Target: RES domain-containing protein from Myxococcaceae

Target sequence: MLLWRLVPERWADTAFTGEGARLYGGRWNSAGTPLVYLSSALSLAALEVLVHADVEDLPSRFAACSVEVPAAVAGAIETVDPETLSKDWRAVSAPPELRAFGNAWVREARSALLAMPSVIIPEEQNFLLNPAHADFKKLEVRPSRAFFFDPRLYAAD

Starting minibinder: MTLRERYRAAMRRARRLGVDVDEVLAQVPGLDRPMENLPGPAPPPYNPEPVDLLEEAVREALAAQ

A model of the two together, with the target as the first chain:
Amino acid sequence: MLLWRLVPERWADTAFTGEGARLYGGRWNSAGTPLVYLSSALSLAALEVLVHADVEDLPSRFAACSVEVPAAVAGAIETVDPETLSKDWRAVSAPPELRAFGNAWVREARSALLAMPSVIIPEEQNFLLNPAHADFKKLEVRPSRAFFFDPRLYAAD
Amino acid sequence: MTLRERYRAAMRRARRLGVDVDEVLAQVPGLDRPMENLPGPAPPPYNPEPVDLLEEAVREALAAQ
Repeated sequence: MLLWRLVPERWADTAFTGEGARLYGGRWNSAGTPLVYLSSALSLAALEVLVHADVEDLPSRFAACSVEVPAAVAGAIETVDPETLSKDWRAVSAPPELRAFGNAWVREARSALLAMPSVIIPEEQNFLLNPAHADFKKLEVRPSRAFFFDPRLYAAD
Repeated sequence: MTLRERYRAAMRRARRLGVDVDEVLAQVPGLDRPMENLPGPAPPPYNPEPVDLLEEAVREALAAQ
């Protein structure tokens, strides 16, 4: 299966290092924990970018980055059950429980990939990738390609 | 002015002056984070560091005219 990340073109060659998440933290990790946020579809990855900024405020050049997950690694994906989470796990200001979960998942090296429902489109999945996990080398990082937002998005305001 | 308003103003001016804004923003370590579904005290592109860099790039472009 393919998992996707959309990044500014200047970051394409470091898209799978987890450096951004290590520096700033995120919904599922504290600063200091490197990991990579991925989406099940490129369309979901694009939507995840658009909720943060108007397209006119974004870099001009993006790269669609993807990794191919072989069946053996896909079979070992840990999945978050949303019924085990705090009821407010989808809040804009996520509960600290989610960061604690992701930090522990990385520290304990439980799997290369962790699956969870997208906060934005709960019927679809986002993923975390632990680049330090032993199975990371089994993933196939594909060549990135140029990505362009549809021109109609630029006329939104 | 808010950080968002400053960012948008600087971004528009930089583009009009022919500044390669992608190169300016690439100076921010790990700025790939703003393109993710991450929470934060402000949306990532509207943080002080990118705003300051864009405003400096505008000043440099104006001084070169």

Every structure and outcome here is a computed prediction, and none has been tested in the laboratory.

How does the P41S+A42P candidate compare in predicted affinity with the starting design, which serves as the first template?

Result: It is predicted to fall short, so the template stays. Neither loop position holds a steady contact with the target before or after. Elsewhere, binder R4 gains a salt bridge to target D57, while binder R8, D32 and L38 lose contacts with target E56, V7 and G26, respectively. Moving a proline may act indirectly, by reshaping the loop.

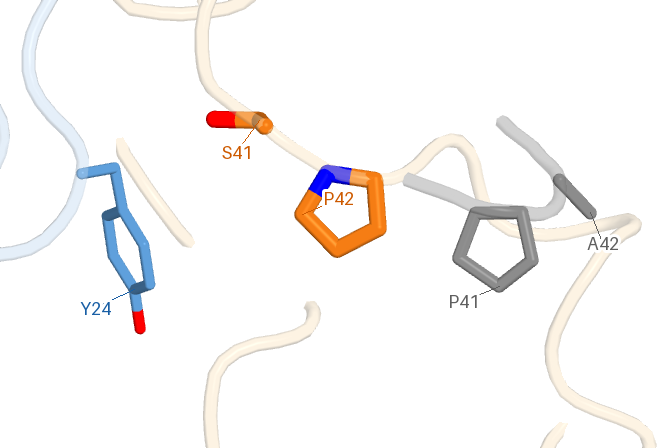
P41S+A42P near target Y24, with the old binder laid onto the new pose, old side chains in gray, new ones in orange and target residues in blue. Dashes in these pictures mark polar contacts in a single prediction; some don't hold up in repeat predictions, and the text doesn't count them.

Is the R33P+Y46E candidate expected to bind the target worse?

Result: Yes, far worse in the prediction, and it cannot be placed reliably on the target. In the template, R33 rests against target G20 and Y24 and hydrogen-bonds to the G25 backbone, while binder Y46 lies against target A53 and D57. Proline lacks arginine's reach, and glutamate would bring negative charge near D57, so either mutation could be responsible.

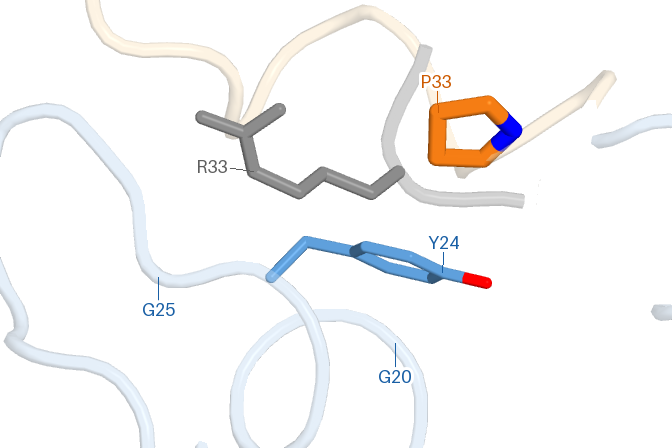
R33P with target G20, Y24 and G25.

What does P39E+P41S+A42P do to the modelled strength of the complex?

Result: It weakens the modelled complex. Binder P39 only grazes target G26, whereas E39 forms a salt bridge with target R27 and a hydrogen bond to the A94 backbone. Binder S41 and P42 just brush target H52. The pose shifts, and despite some gains elsewhere, binder P29 loses its bond to target Y24 and binder D32 leaves target R5 and V7. These losses may outweigh the new contacts.

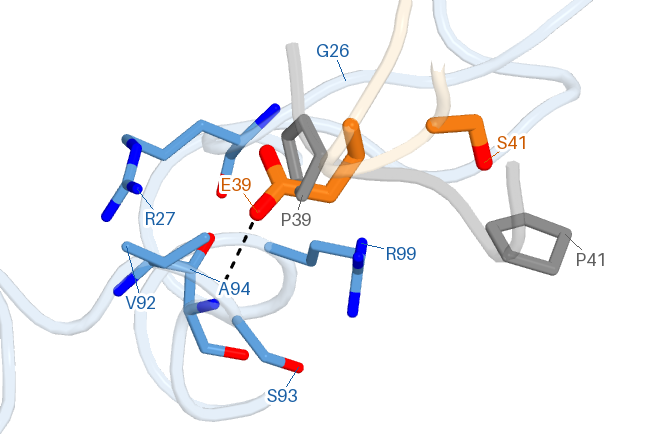
P39E+P41S with target G26, R27, A94 and R99.

Where does L31F+M35E+N37D stand against the template in predicted affinity?

Result: It is predicted to fall far short, and no dependable binding pose emerges. In the template, M35 sits against target V49, while binder L31 and N37 make only glancing contact with target W11 and H52. A charge in place of methionine probably suits the valine poorly, though its effect cannot be separated from the other two mutations.

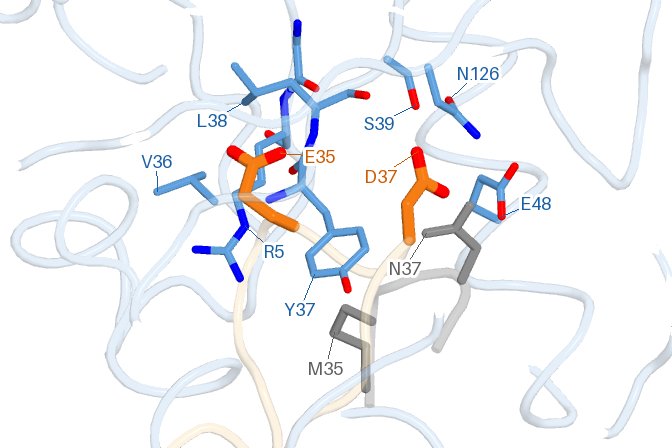
M35E+N37D laid onto the earlier pose, with target R5, Y37, E48 and N126.

Is L31E+M35A+N37L predicted to bind worse?

Result: Yes, much worse by prediction, again with an uncertain pose. Alanine removes most of the side chain that meets target V49, glutamate puts a charge near target W11, and leucine takes away a polar group near target H52. The loss of M35 is a plausible cause shared with the previous candidate, but all three positions change in both.

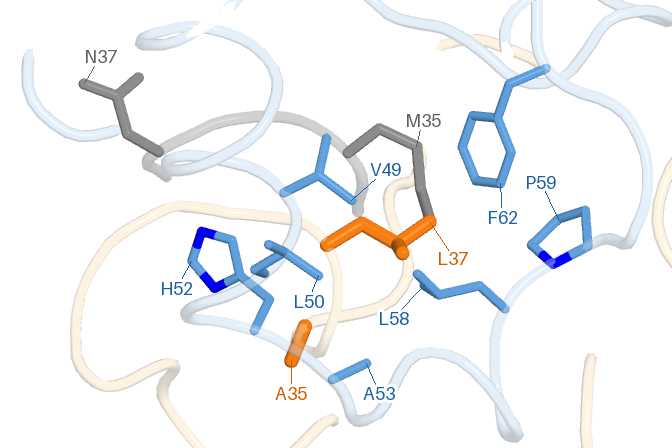
M35A+N37L laid onto the earlier pose, with target V49, H52, L58 and F62.

How does R15N+N37Q affect the computed strength of the complex?

Result: It greatly weakens the computed complex and leaves the binder's placement unresolved. Template R15 reaches from the first helix to hydrogen-bond with target S60 and the backbone of E56 and L58. Asparagine is probably too short to do the same. N37Q looks milder, lengthening a side chain that hardly meets target H52, but it may contribute.

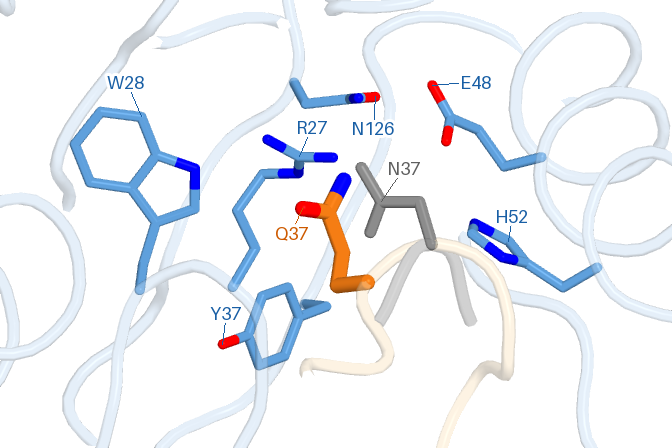
N37Q with target R27, Y37, E48 and H52.

How does the predicted affinity of D20Q+L31M+M35K compare with the template's?

Result: It is predicted to be far lower, with no trustworthy pose. D20Q removes the charge that pairs with target R61, and M35K puts a charge where methionine meets the nonpolar target V49. Either could be costly. L31M alters a residue that only skims target W11.

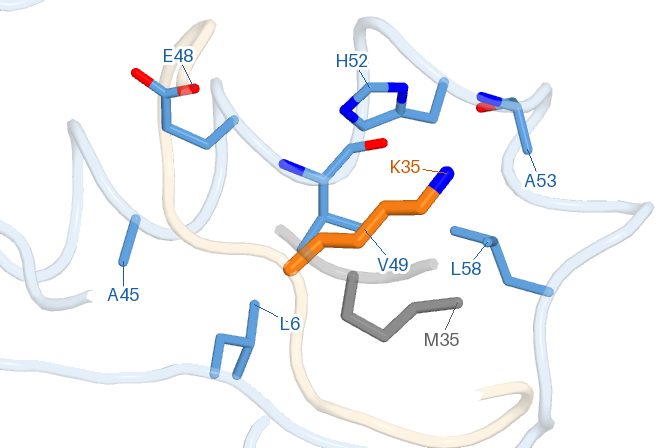
M35K laid onto the earlier pose, with target A45, E48, V49 and L58.

Should P39E+P50D be expected to bind worse?

Result: No, it is predicted to bind better, and it becomes the template. The pose shifts, and position 39 goes from grazing target G26 to lying against target R27, Y37, E48 and N126, with hydrogen bonds to W28 and N126. Binder D32 and R33 gain bonds to target W11, and D32 replaces binder E23 as the partner of target R10. These gains seem to outweigh the like charge of target E48 near E39. Position 50 has no steady contact in either form, so E39 is the likelier contributor, although it is not tested alone and also appears in an earlier losing candidate.

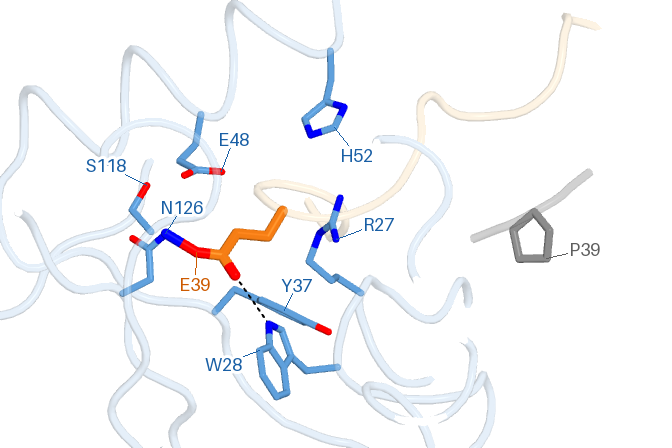
P39E with target R27, W28, Y37, E48 and N126, the old binder laid onto the new pose.

What does D22T+A26Q+E39I do to the predicted strength of the complex?

Result: It weakens the predicted complex. Binder T22 keeps the hydrogen bonds to the backbone of target S60 and R61 but loses aspartate's salt bridge with R61. Binder I39 still touches target Y37 and E48, yet its side chain cannot hydrogen-bond to W28 or N126. Binder Q26 meets target R10 as alanine does. The missing polar contacts are the likeliest explanation.

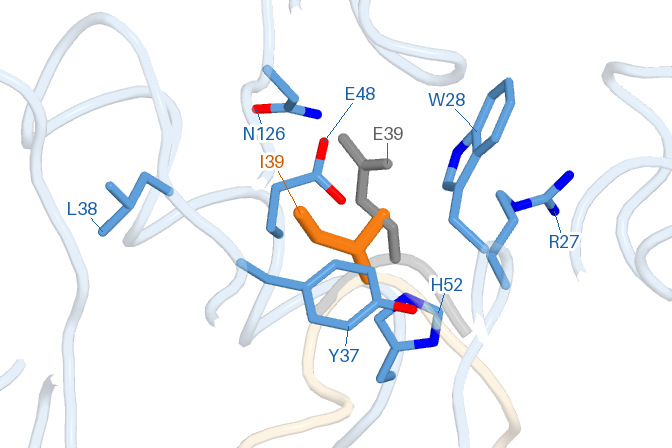
E39I with target W28, Y37, E48 and N126.

How does P34R+P41S+A42P measure up to the template in predicted affinity?

Result: It is predicted to outperform the template and takes its place. Binder P34 touches target W11, G20 and Y24, whereas R34 keeps only Y24. The backbone of binder S41 gains a hydrogen bond to target H52, which position 42 still only brushes. Binder D32 and R33 settle against target W11 as their hydrogen bonding changes. P41S+A42P loses on the starting design, so its effect may depend on the shifted pose or on R34, and no single mutation can take the credit.

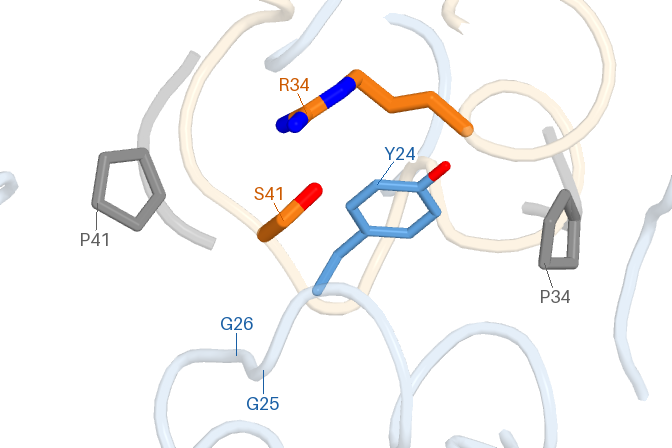
P34R+P41S with target Y24, G25 and G26, the old binder laid onto the new pose.

Is the D32E+S41P+P42R candidate predicted to bind worse?

Result: Yes, predicted binding is far worse. Binder E32 keeps the salt bridge with target R10 but loses the backbone hydrogen bond to W11. Binder P41 trades the bond to target H52 for contact with G26, and binder R42 finds no steady partner. Binder G40 loses its backbone pairing with target R27. Although binder L38 and G40 gain bonds to target H52, the rearranged loop appears to fit less well.

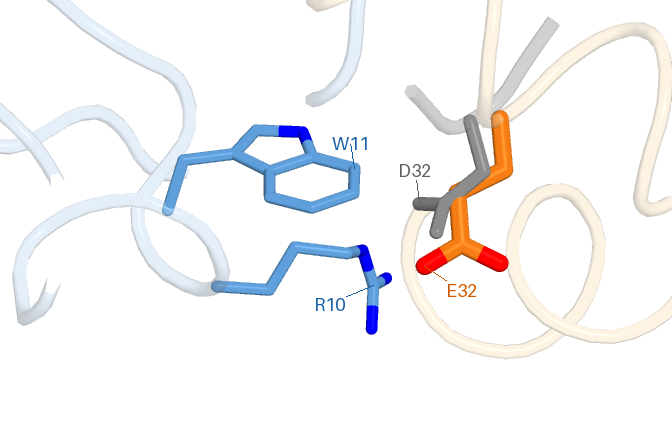
D32E with target R10 and W11.

What happens to the modelled strength of the complex with D22E+R33P+M35A?

Result: The modelled strength drops sharply, and no reliable pose is found. In the template, D22 grips target P59, S60 and R61, binder R33 lies across target W11, E19, L23 and Y24, and binder M35 now meets target P59. Proline may distort the third helix, alanine offers less nonpolar surface, and glutamate may overreach aspartate's site. Their separate costs are unknown.

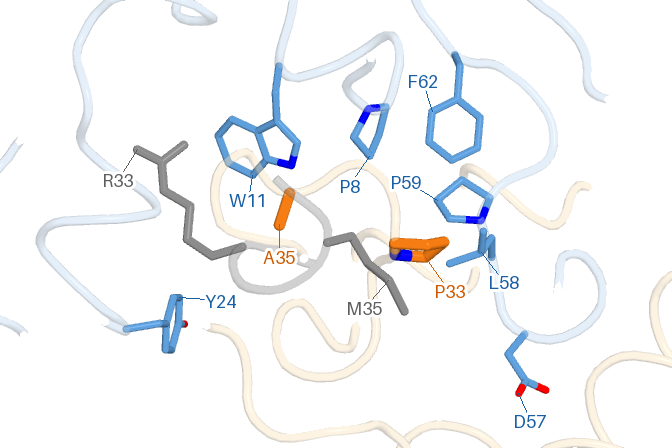
R33P+M35A laid onto the earlier pose, with target W11, Y24, L58 and P59.

How does R34Q+N37G compare with the template in computed affinity?

Result: Its computed affinity falls short. Binder Q34 touches target Y24 just as arginine does. The clearer change is at binder N37, which in this template nestles against target G20 and A21 and hydrogen-bonds to the G25 backbone. Glycine keeps only a faint touch on G20 and may loosen the loop, making it the more probable cause.

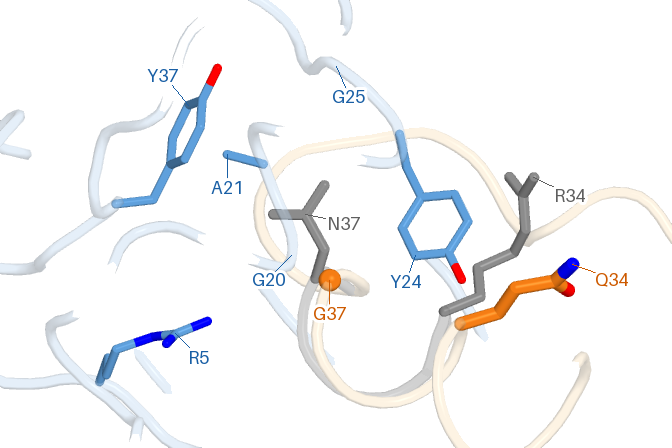
R34Q+N37G with target G20, A21, Y24 and G25.

Is D22W+E36D expected to bind worse?

Result: Yes, it is expected to bind far worse. Binder W22 touches target P8 and S60 but gives up the salt bridge with R61 and both hydrogen bonds to the target backbone. Binder L25 also loses target P59, and binder R33 and R34 lose target Y24. Binder D36 preserves glutamate's contacts with target R5, W11 and G20, which points to the bulky, uncharged tryptophan as the likelier problem.

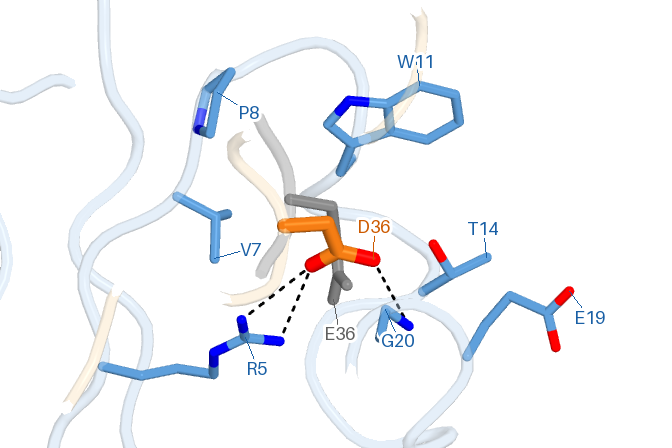
E36D with target R5, W11 and G20.

What does E39N+P48E do to the predicted strength of the complex?

Result: It strengthens the predicted complex, and both mutations join the template. By this stage binder E39 forms a salt bridge with target R5. N39 instead rests against R5 and hydrogen-bonds to the backbone of target L6 and A45, perhaps because a short amide can donate bonds that a carboxylate cannot. Binder N37 swaps its bond to target G25 for one to R5, and binder M35 gains target L58, while binder R33 and R34 leave target Y24. Binder position 48 has no steady contact before or after, though an indirect effect remains possible.

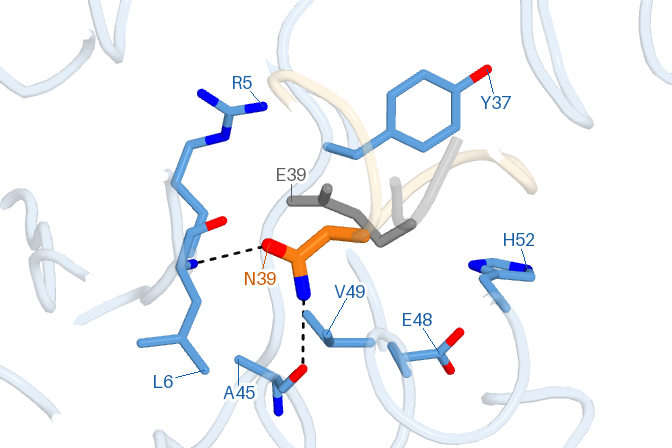
E39N with target R5, L6 and A45.

Where does R15K+L38M+N39R stand against the template in predicted affinity?

Result: It is predicted to fall far short. Binder K15 keeps the hydrogen bond to the backbone of target E56 but loses the one to L58. Binder M38 touches target H52 and L58 while giving up leucine's contacts with V49 and F62. Binder R39 leaves target L6 and A45 for a salt bridge with target E48 and several new hydrogen bonds, which apparently do not repay the combined losses.

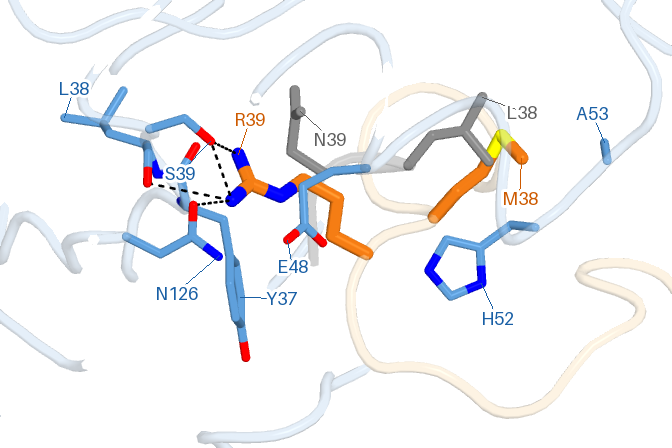
L38M+N39R with target Y37, S39, E48, H52 and N126.

The best design overall carries P34R+P39N+P41S+A42P+P48E+P50D. It is predicted to bind far better than the start, and its interface is modelled with confidence.

Final sequence: MTLRERYRAAMRRARRLGVDVDEVLAQVPGLDRRMENLNGSPPPPYNEEDVDLLEEAVREALAAQ

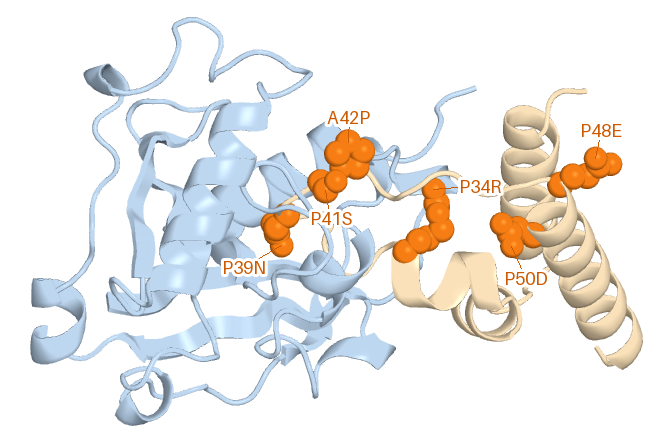
The whole final complex, with the target in pale blue, the binder in pale orange and the side chains that differ from the start as orange spheres.

What does this target want from a binder?

The predictions favor arginines on the binder's first helix, with R4, R8 and R12 facing the acidic target D54, E56 and D57, and binder R15 reaching the neighbouring backbone. Binder Y7 adds a contact with target D57. They also favor acidic side chains opposite the target's arginines: D20 and D22 at target R61, D32 at target R10, and E36 at target R5.

Around the long loop, the favored binder lays R33 against target W11 and sets nonpolar M35 and L38 on the patch formed by target V49, L58, P59 and F62. Small amides at binder positions 37 and 39 supply hydrogen bonds around target R5, and the backbone of binder G40 pairs with target R27.

The predictions argue against replacing binder D22 or M35, shortening R15, or putting proline at 33 or glycine at 37. Each of these is an inference from mutations made in combination, and the same loop mutations can fare differently once their neighbours and the pose change.